# Reshaping a nanobody against a staphylococcal ketopantoate reductase

Our target is a ketopantoate reductase family protein from Staphylococcus caprae, possibly just one domain of it.

Target sequence: MQKALSPIGGISISENLPGTKWAKLIINSAFSGMSAATGGTYGDVVDNDTGAKAALYAINEVINVGKSAGIEFVSLSVLDYKYFEEITNVEKQIDEMREMIKHSRSLEASMLQDLQKQRPTEIDYINGIVTKLGKENNVNTPVNDLIVEIVSDAQNQKTVPDFNESIEKFKSVVE

Starting nanobody: QVQLVESGGGLVQPGRSLRLSCAASGYTISDLFIAWYRQAPGKQRELVASIYEDFPTIYADSVKGRFTISRDNGKNTVYLQMNSLKPEDTAVYYCNVEGSDYWGQGTQVTVSS

Predicted complex (target, then binder):
């Protein structure tokens, strides 16, 4: 934890900047990734049972990869990562995840907007970071892997994923 | 090393406005999760508003609709625009990087007739 510089009112966070960035990566990988991979809003994703499970598992995968890489996560006001460290009660944890994004349900990820405009996405810098480090540290990331696959294929083909087709693909990694 | 300096507090009458500034140096604010907190005498510090890249801003219920958090990446500064101030808004206001337990001196806001 960073110590305030009492006389000047400043702080130093250099010792745990990775924890802050990885807490952000949880949100981006799960919600921006699933939004882009399904062609849906955040609400569309979490209102579908398969989409909600996939988002939950993607959160857990990011946490597992980050821990394997030595990341000391921080809790954000919108996200207490500790609640998702272990998948113990899928129904309850999905309900908590839905509450977390209740004010963001109409959001389309920036990556989904990139696909709609036929522009390159940041998939390699968001979900791709998770899958690369997962492979390097022998941590399985099946949901993040599929997100990268779907979004990269859509980017290369200059298409937008179809929600129902993508959801069918995600069934194989959540069931 | 990040330094955050709060400014813009003062004594104002109910119904008036103030704009608080949180100037950052040593790091780029777009990579940070920044929040405003406040602490009234004898009370615990409470979240007022937070700003996250690519996520909607969050507001405490008591300030929703009256306060607006924003950022200017060019000035490396986060702002809290406080409109329709009430005596209940009287507090020391702090800006803080989420996940840090380090707090500066803050800026005093007093709303009094």
């Amino acid at each position: 934890m960073q110590k305030a510089l009492s006389p000047i009112g400043g702080i130093s966070i250099s010792e745990n900047l990775p924890g802050t960035k990885w807490a952000k990566l949880i949100i981006n990988s799960a919600f921006s990734g699933m939004s882009a991979a399904t062609g849906g809003t955040y609400g569309d994703v979490v209102d579908n049972d398969t989409g909600a499970k996939a988002a939950l598992y993607a959160i857990n995968e990011v946490i597992n990869v980050g821990k394997s890489a030595g990341i000391e996560f921080v809790s954000l006001s919108v996200l207490d990562y500790k609640y998702f460290e272990e998948i113990t009660n899928v129904e309850k944890q999905i309900d908590e995840m839905r509450e977390m994004i209740k004010h963001s349900r109409s959001l389309e990820a920036s990556m989904l907007q990139d696909l709609q405009k036929q522009r390159p996405t940041e998939i390699d810098y968001i979900n791709g970071i998770v899958t690369k480090l997962g492979k390097e540290n022998n941590v399985n990331t099946p949901v993040n892997d599929l997100i990268v696959e779907i979004v990269s294929d859509a980017q290369n083909q200059k298409t937008v994923p179809d929600f129902n087709e993508s959801i069918e693909k995600f069934k194989s990694v959540v069931e | 090393q990040v330094q955050l300096v709060e400014s813009g507090g003062g004594l104002v009458q109910p119904g008036r406005s103030l704009r608080l500034s949180c100037a950052a140096s040593g790091y780029t604010i777009s990579d940070l999760f920044i929040a405003w907190y406040r602490q009234a005498p004898g009370k615990q510090r409470e979240l007022v508003a937070s700003i996250y890249e690519d996520f909607p801003t969050i507001y405490a219920d008591s300030v929703k609709g009256r306060f607006t958090i924003s950022r200017d990446n060019g000035k490396n500064t986060v702002y809290l625009q406080m409109n329709s101030l009430k005596p209940e808004d009287t507090a020391v206001y702090y800006c803080n990087v989420e996940g840090s337990d380090y707090w500066g001196q803050g800026t005093q806001v007093t709303v009094s007739s």

The site combines a strand around I13, a helical surface carrying K21, K24 and I27, and the loop from L76 to V78. The nanobody starts with CDR1 near those lysines, CDR2 over the loop and its neighbouring helices, and CDR3 reaching both strand and loop. Numbering is sequential along each chain, with no antibody scheme.

Every structure and binding change we discuss is computed, and none is measured. Each design makes its swaps on the nanobody's running best and is compared with it.

## F33M+E53Y

F33M+E53Y is predicted to bind worse. In CDR1, F33 rests against the target's K24 and L76, while E53 in CDR2 forms a salt bridge with K24. Tyrosine cannot keep that charge pairing, but the variant has no reliable pose, and we cannot separate the swaps.

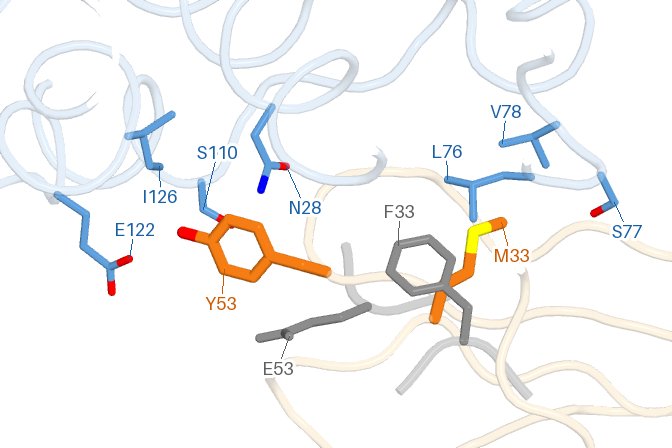
F33M+E53Y near the target's N28, L76, S77 and V78, with old side chains gray, new ones orange and target residues blue. In every panel, a dashed line is a polar contact in that particular model; the text goes by what most predictions agree on, which may be fewer bonds.

## S30T

S30T, in CDR1, is predicted to be neutral. Serine only grazes the target's K24; threonine hydrogen-bonds to it through the backbone, with no apparent benefit. We stay with the starting design.

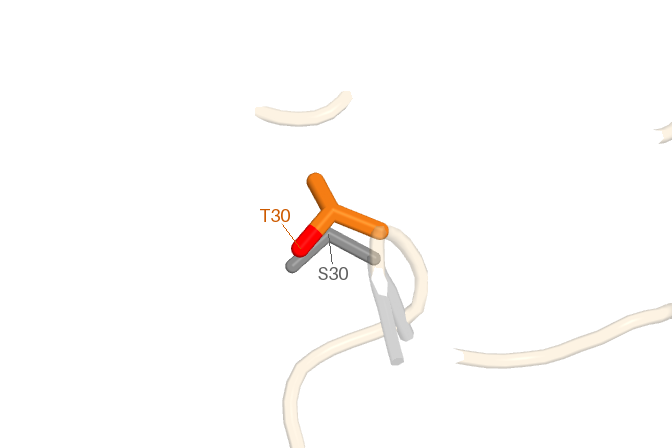
S30T, with no target residue close enough to draw.

## S100N

S100N is predicted to be tolerated, with no gain. This CDR3 serine hardly reaches the target's I11, whereas the longer asparagine lies against I13 and hydrogen-bonds to the S14 backbone. The running best stands.

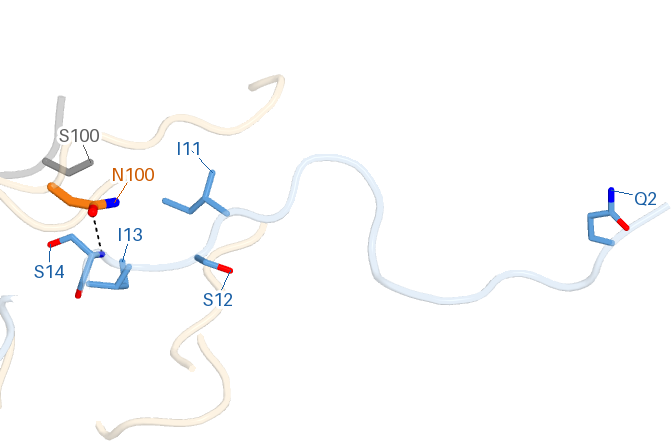
S100N beside the target's I11, S12, I13 and S14.

## Y52K

Y52K is expected to hurt. The CDR2 tyrosine hydrogen-bonds to the target's S77 and leans on V78. Lysine yields no dependable pose; perhaps its positive charge sits badly so near the target's K24.

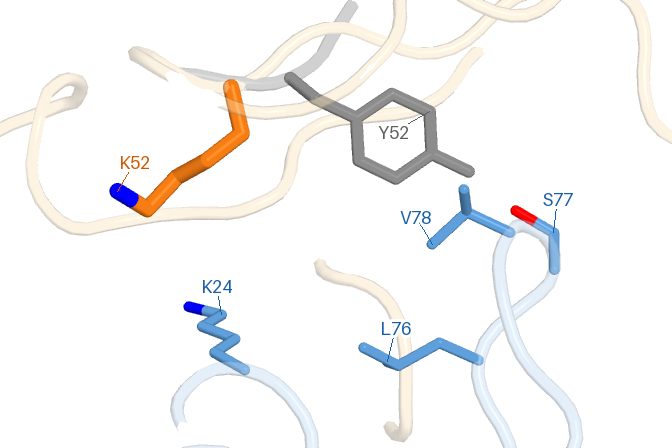
Y52K with the target's K24, L76, S77 and V78.

## Y27E+F33V

Y27E+F33V is predicted to bind better. Both swaps are in CDR1. Glutamate keeps tyrosine's contact with the target's L17 and turns a hydrogen bond to K21 into a salt bridge. The smaller valine keeps K24 but releases L76. The pose shifts, bringing our L32 onto the target's K21 and our Y102 onto S14. Either swap could be responsible, and both enter the running best.

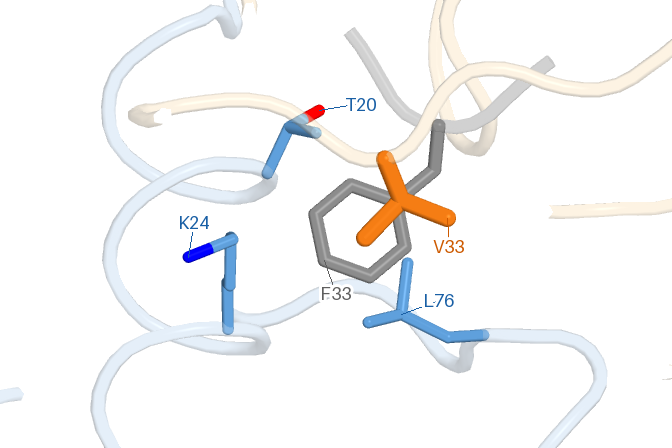
F33V beside the target's T20, K24 and L76.

## P56F

P56F, in CDR2, is predicted to be damaging. Proline sits against the target's S104, while phenylalanine reaches I27, F31, Y42 and I101. That hydrophobic patch suits a ring, but the nanobody shifts and our E27 loses the target's L17 and K21. The new packing probably costs more than it returns.

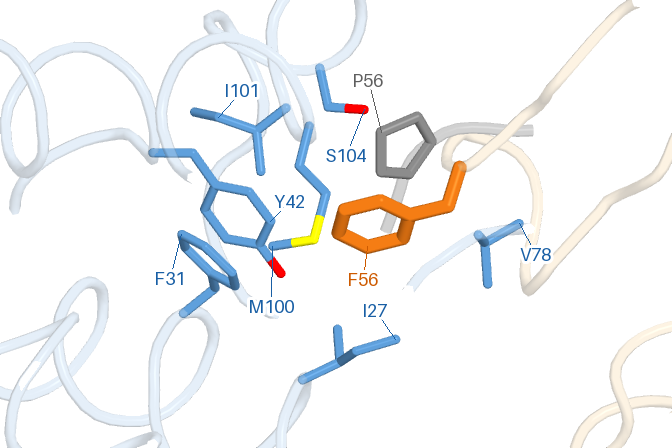
P56F among the target's I27, F31, Y42, I101 and S104.

## E27Y+E53D

For E27Y+E53D, the prediction is neutral. Restoring tyrosine keeps the target's L17 but gives up the K21 salt bridge. Meanwhile, aspartate forms a salt bridge with K24, which E53 now only brushes. One bridge may compensate for the other, and we keep the running best.

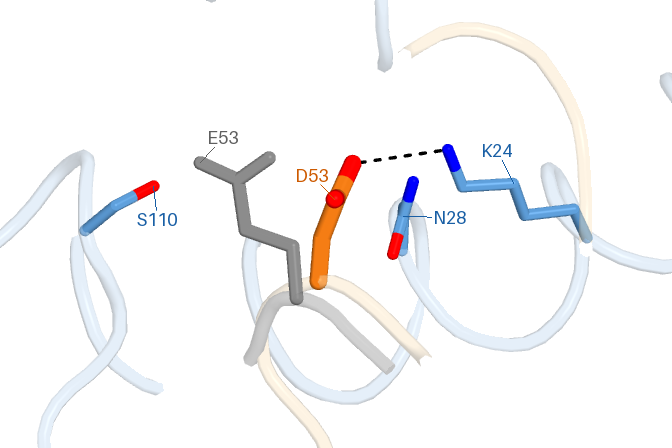
E53D near the target's K24, N28 and S110.

## F55G+D101Y

F55G+D101Y is predicted to be strongly deleterious. In CDR2, F55 nestles among the target's I27, F31, Y42, V78 and I101; in CDR3, D101 contacts I13 and S14. No credible pose emerges. Stripping the ring from a hydrophobic patch is a plausible cause, though the other swap may contribute.

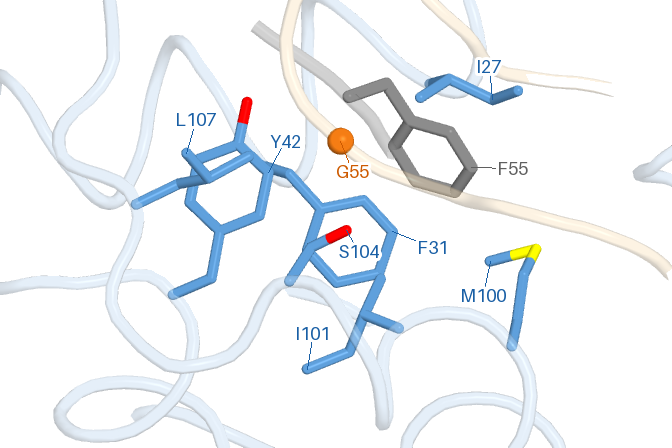
F55G with the target's I27, F31, Y42 and I101.

## Y52W+E98L

Y52W+E98L is predicted to bind far worse. Our Y52 contacts the target's I27, S77 and V78, and E98 in CDR3 hydrogen-bonds to T20 and S77. Tryptophan adds bulk, and leucine has no side-chain hydrogen bonds to offer. Without a trustworthy pose, either remains suspect.

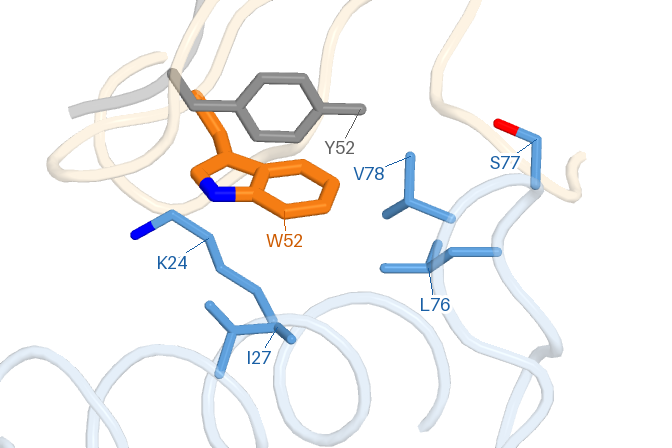
Y52W beside the target's K24, I27, L76, S77 and V78.

## D31N+Y52Q

D31N+Y52Q is predicted to be tolerated, leaving the running best unchanged. In CDR1, asparagine loosens aspartate's contact with the target's K21. Glutamine gives up tyrosine's contacts with I27, S77 and V78 and hydrogen-bonds to K24 instead. In this pairing, the ring appears dispensable.

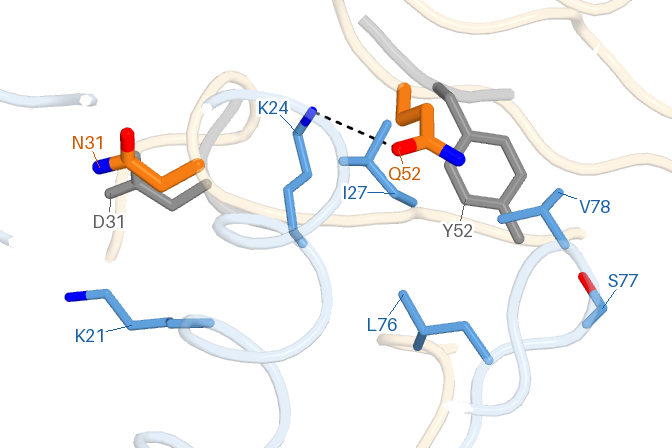
D31N+Y52Q near the target's K21, K24, I27 and S77.

## S50L

S50L is expected neither to help nor to hurt. Serine and leucine alike just skim the target's S77, so this CDR2 position seems to contribute little. We keep serine.

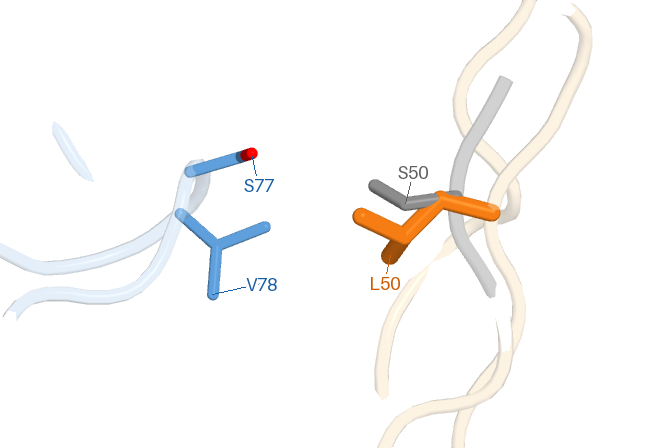
S50L beside the target's S77 and V78.

## S30T+S100N

S30T+S100N is predicted to be advantageous. Threonine preserves the backbone hydrogen bond to the target's K24. Asparagine trades a faint touch on T20 for a hydrogen bond to the I13 backbone and contact with S14. Our framework also engages that strand, with L4 pairing backbone to backbone with the target's S12.

Each swap alone was neutral on the starting design, so the gain may depend on their combination or on the earlier CDR1 changes. Both join the running best.

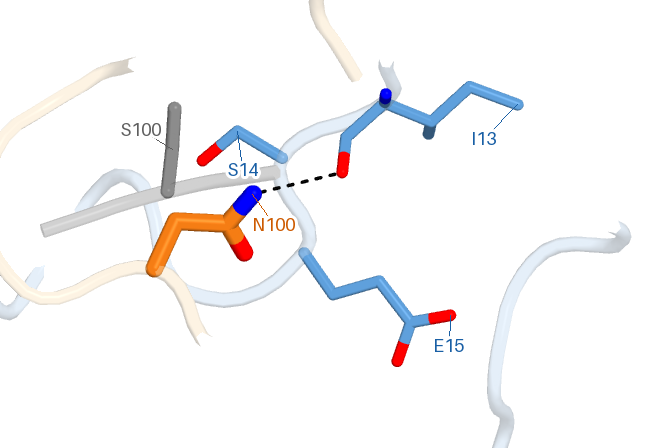
S100N beside the target's I13, S14 and E15.

## L32F+Y102W

L32F+Y102W is expected to hurt badly. In CDR1, position 32 has only marginal contact before and after. In CDR3, tryptophan moves from tyrosine's partners, the target's K3 and E15, to S12. The pose shifts and our framework loses its strand pairing, perhaps because one or both larger side chains fit poorly.

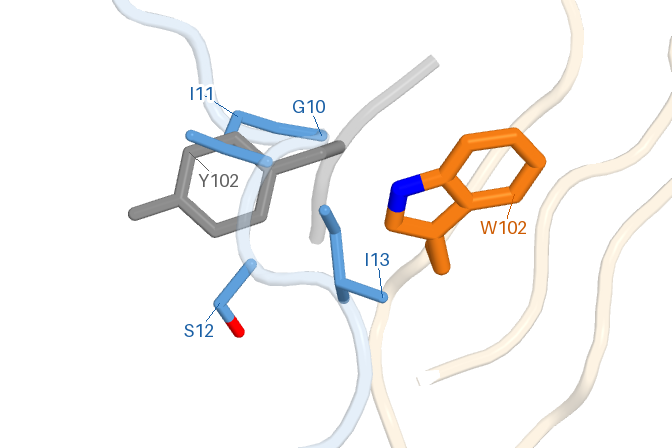
Y102W near the target's G10, I11, S12 and I13, with the old binder laid onto the new pose.

## Y52G

Y52G is predicted to bind far better. Tyrosine lies against the target's I27, L76 and V78 and hydrogen-bonds to the loop backbone; glycine merely brushes K24. Yet its neighbours gain: our E53 and D54 make backbone hydrogen bonds to the target's K24 and N28, and our F55 settles against K24.

Extra room and flexibility probably let CDR2 seat better, an advantage that lysine, glutamine and tryptophan would not offer. Glycine enters the running best.

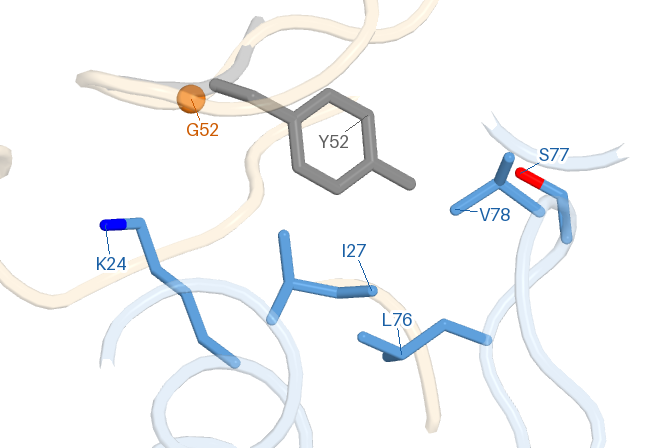
Y52G with the target's K24, I27, L76, S77 and V78.

## D54L+N100A

D54L+N100A is predicted to be very damaging. In CDR2, D54 hydrogen-bonds to the target's N28, Y42 and S110. Leucine fits against this polar patch but keeps only the backbone bond to Y42. Alanine, meanwhile, loses asparagine's bond to the I13 backbone. Either loss could matter.

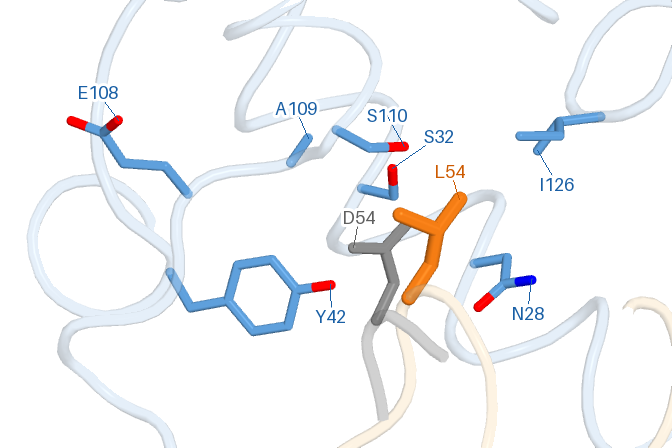
D54L among the target's N28, S32, Y42, A109 and S110.

## E27T+D54Y

E27T+D54Y is predicted to bind much worse. Short, uncharged threonine loses the target's L17 and the K21 salt bridge. Tyrosine retains hydrogen bonds to Y42 and S110, but not to N28 or the S110 backbone. Both designs that replace D54 suffer, suggesting it matters, though neither isolates it.

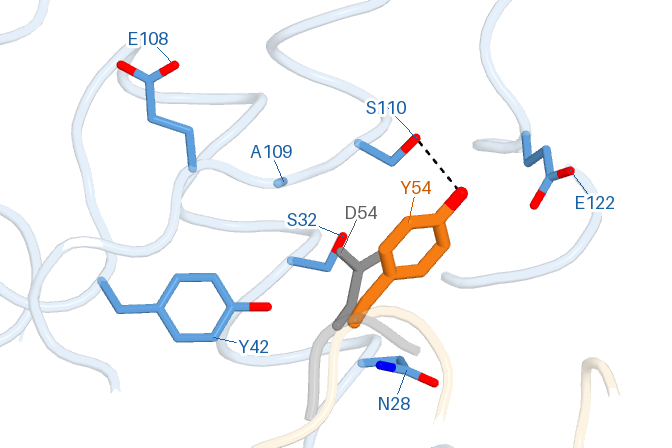
D54Y among the target's N28, Y42, A109 and S110.

## L32K

L32K is predicted to be deleterious. Leucine rests on the target's K21, while lysine finds no lasting partner. The pose shifts, and our E27 and T30 lose their bonds to the target's K21 and K24. Repulsion between like charges is a reasonable inference.

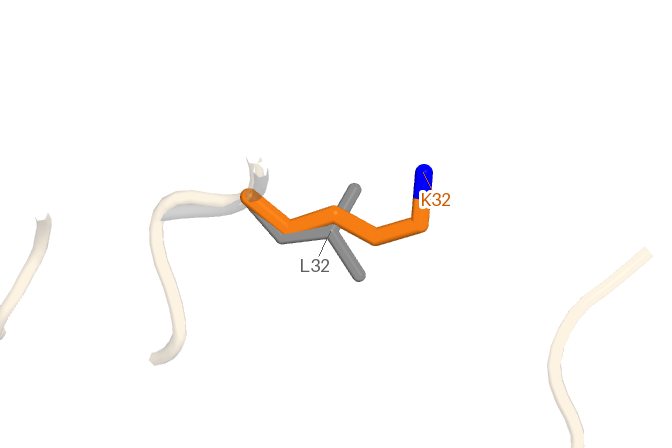
L32K, with the old binder laid onto the new pose and no target residue close enough to draw.

## S50P

S50P is predicted to be neutral. Like serine, proline scarcely meets the target's S77. Contacts elsewhere rearrange, with gains along the strand and losses in CDR1, and the running best stays.

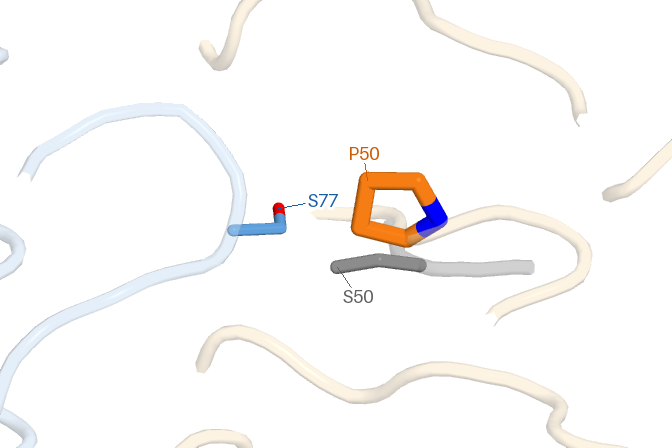
S50P beside the target's S77.

## What this target wants

The overall best carries Y27E+S30T+F33V+Y52G+S100N. It is predicted to bind far better than the start, with a confidently modelled interface.

Final nanobody: QVQLVESGGGLVQPGRSLRLSCAASGETITDLVIAWYRQAPGKQRELVASIGEDFPTIYADSVKGRFTISRDNGKNTVYLQMNSLKPEDTAVYYCNVEGNDYWGQGTQVTVSS

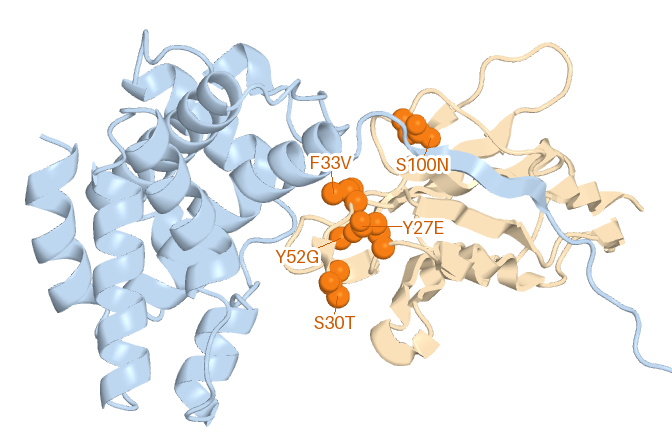
The final complex, with the target pale blue, the binder pale orange and side chains that differ from the start as orange spheres.

In CDR2, the predictions favor glycine at 52, the clearest single gain. Beside it, they favor a small acidic residue at 54 for the target's polar N28, Y42 and S110, and a ring at 55 for I27, L76 and V78, though the evidence for both comes from paired swaps. Proline suits 56, while 50 is permissive.

In CDR1, the favored arrangement sets E27 and L32 against the target's K21, and T30 and V33 against K24, although tyrosine also serves at 27 alongside D53. In CDR3, it uses hydrogen-bonding side chains: E98 for the target's S77, N100 for the I13 backbone and Y102 for E15.

The predictions argue against lysine at 32 or 52, near the target's own lysines, and against extra bulk at 56 or at 32 and 102 together. Against this target, making room for a loop can be worth more than adding contacts to one side chain.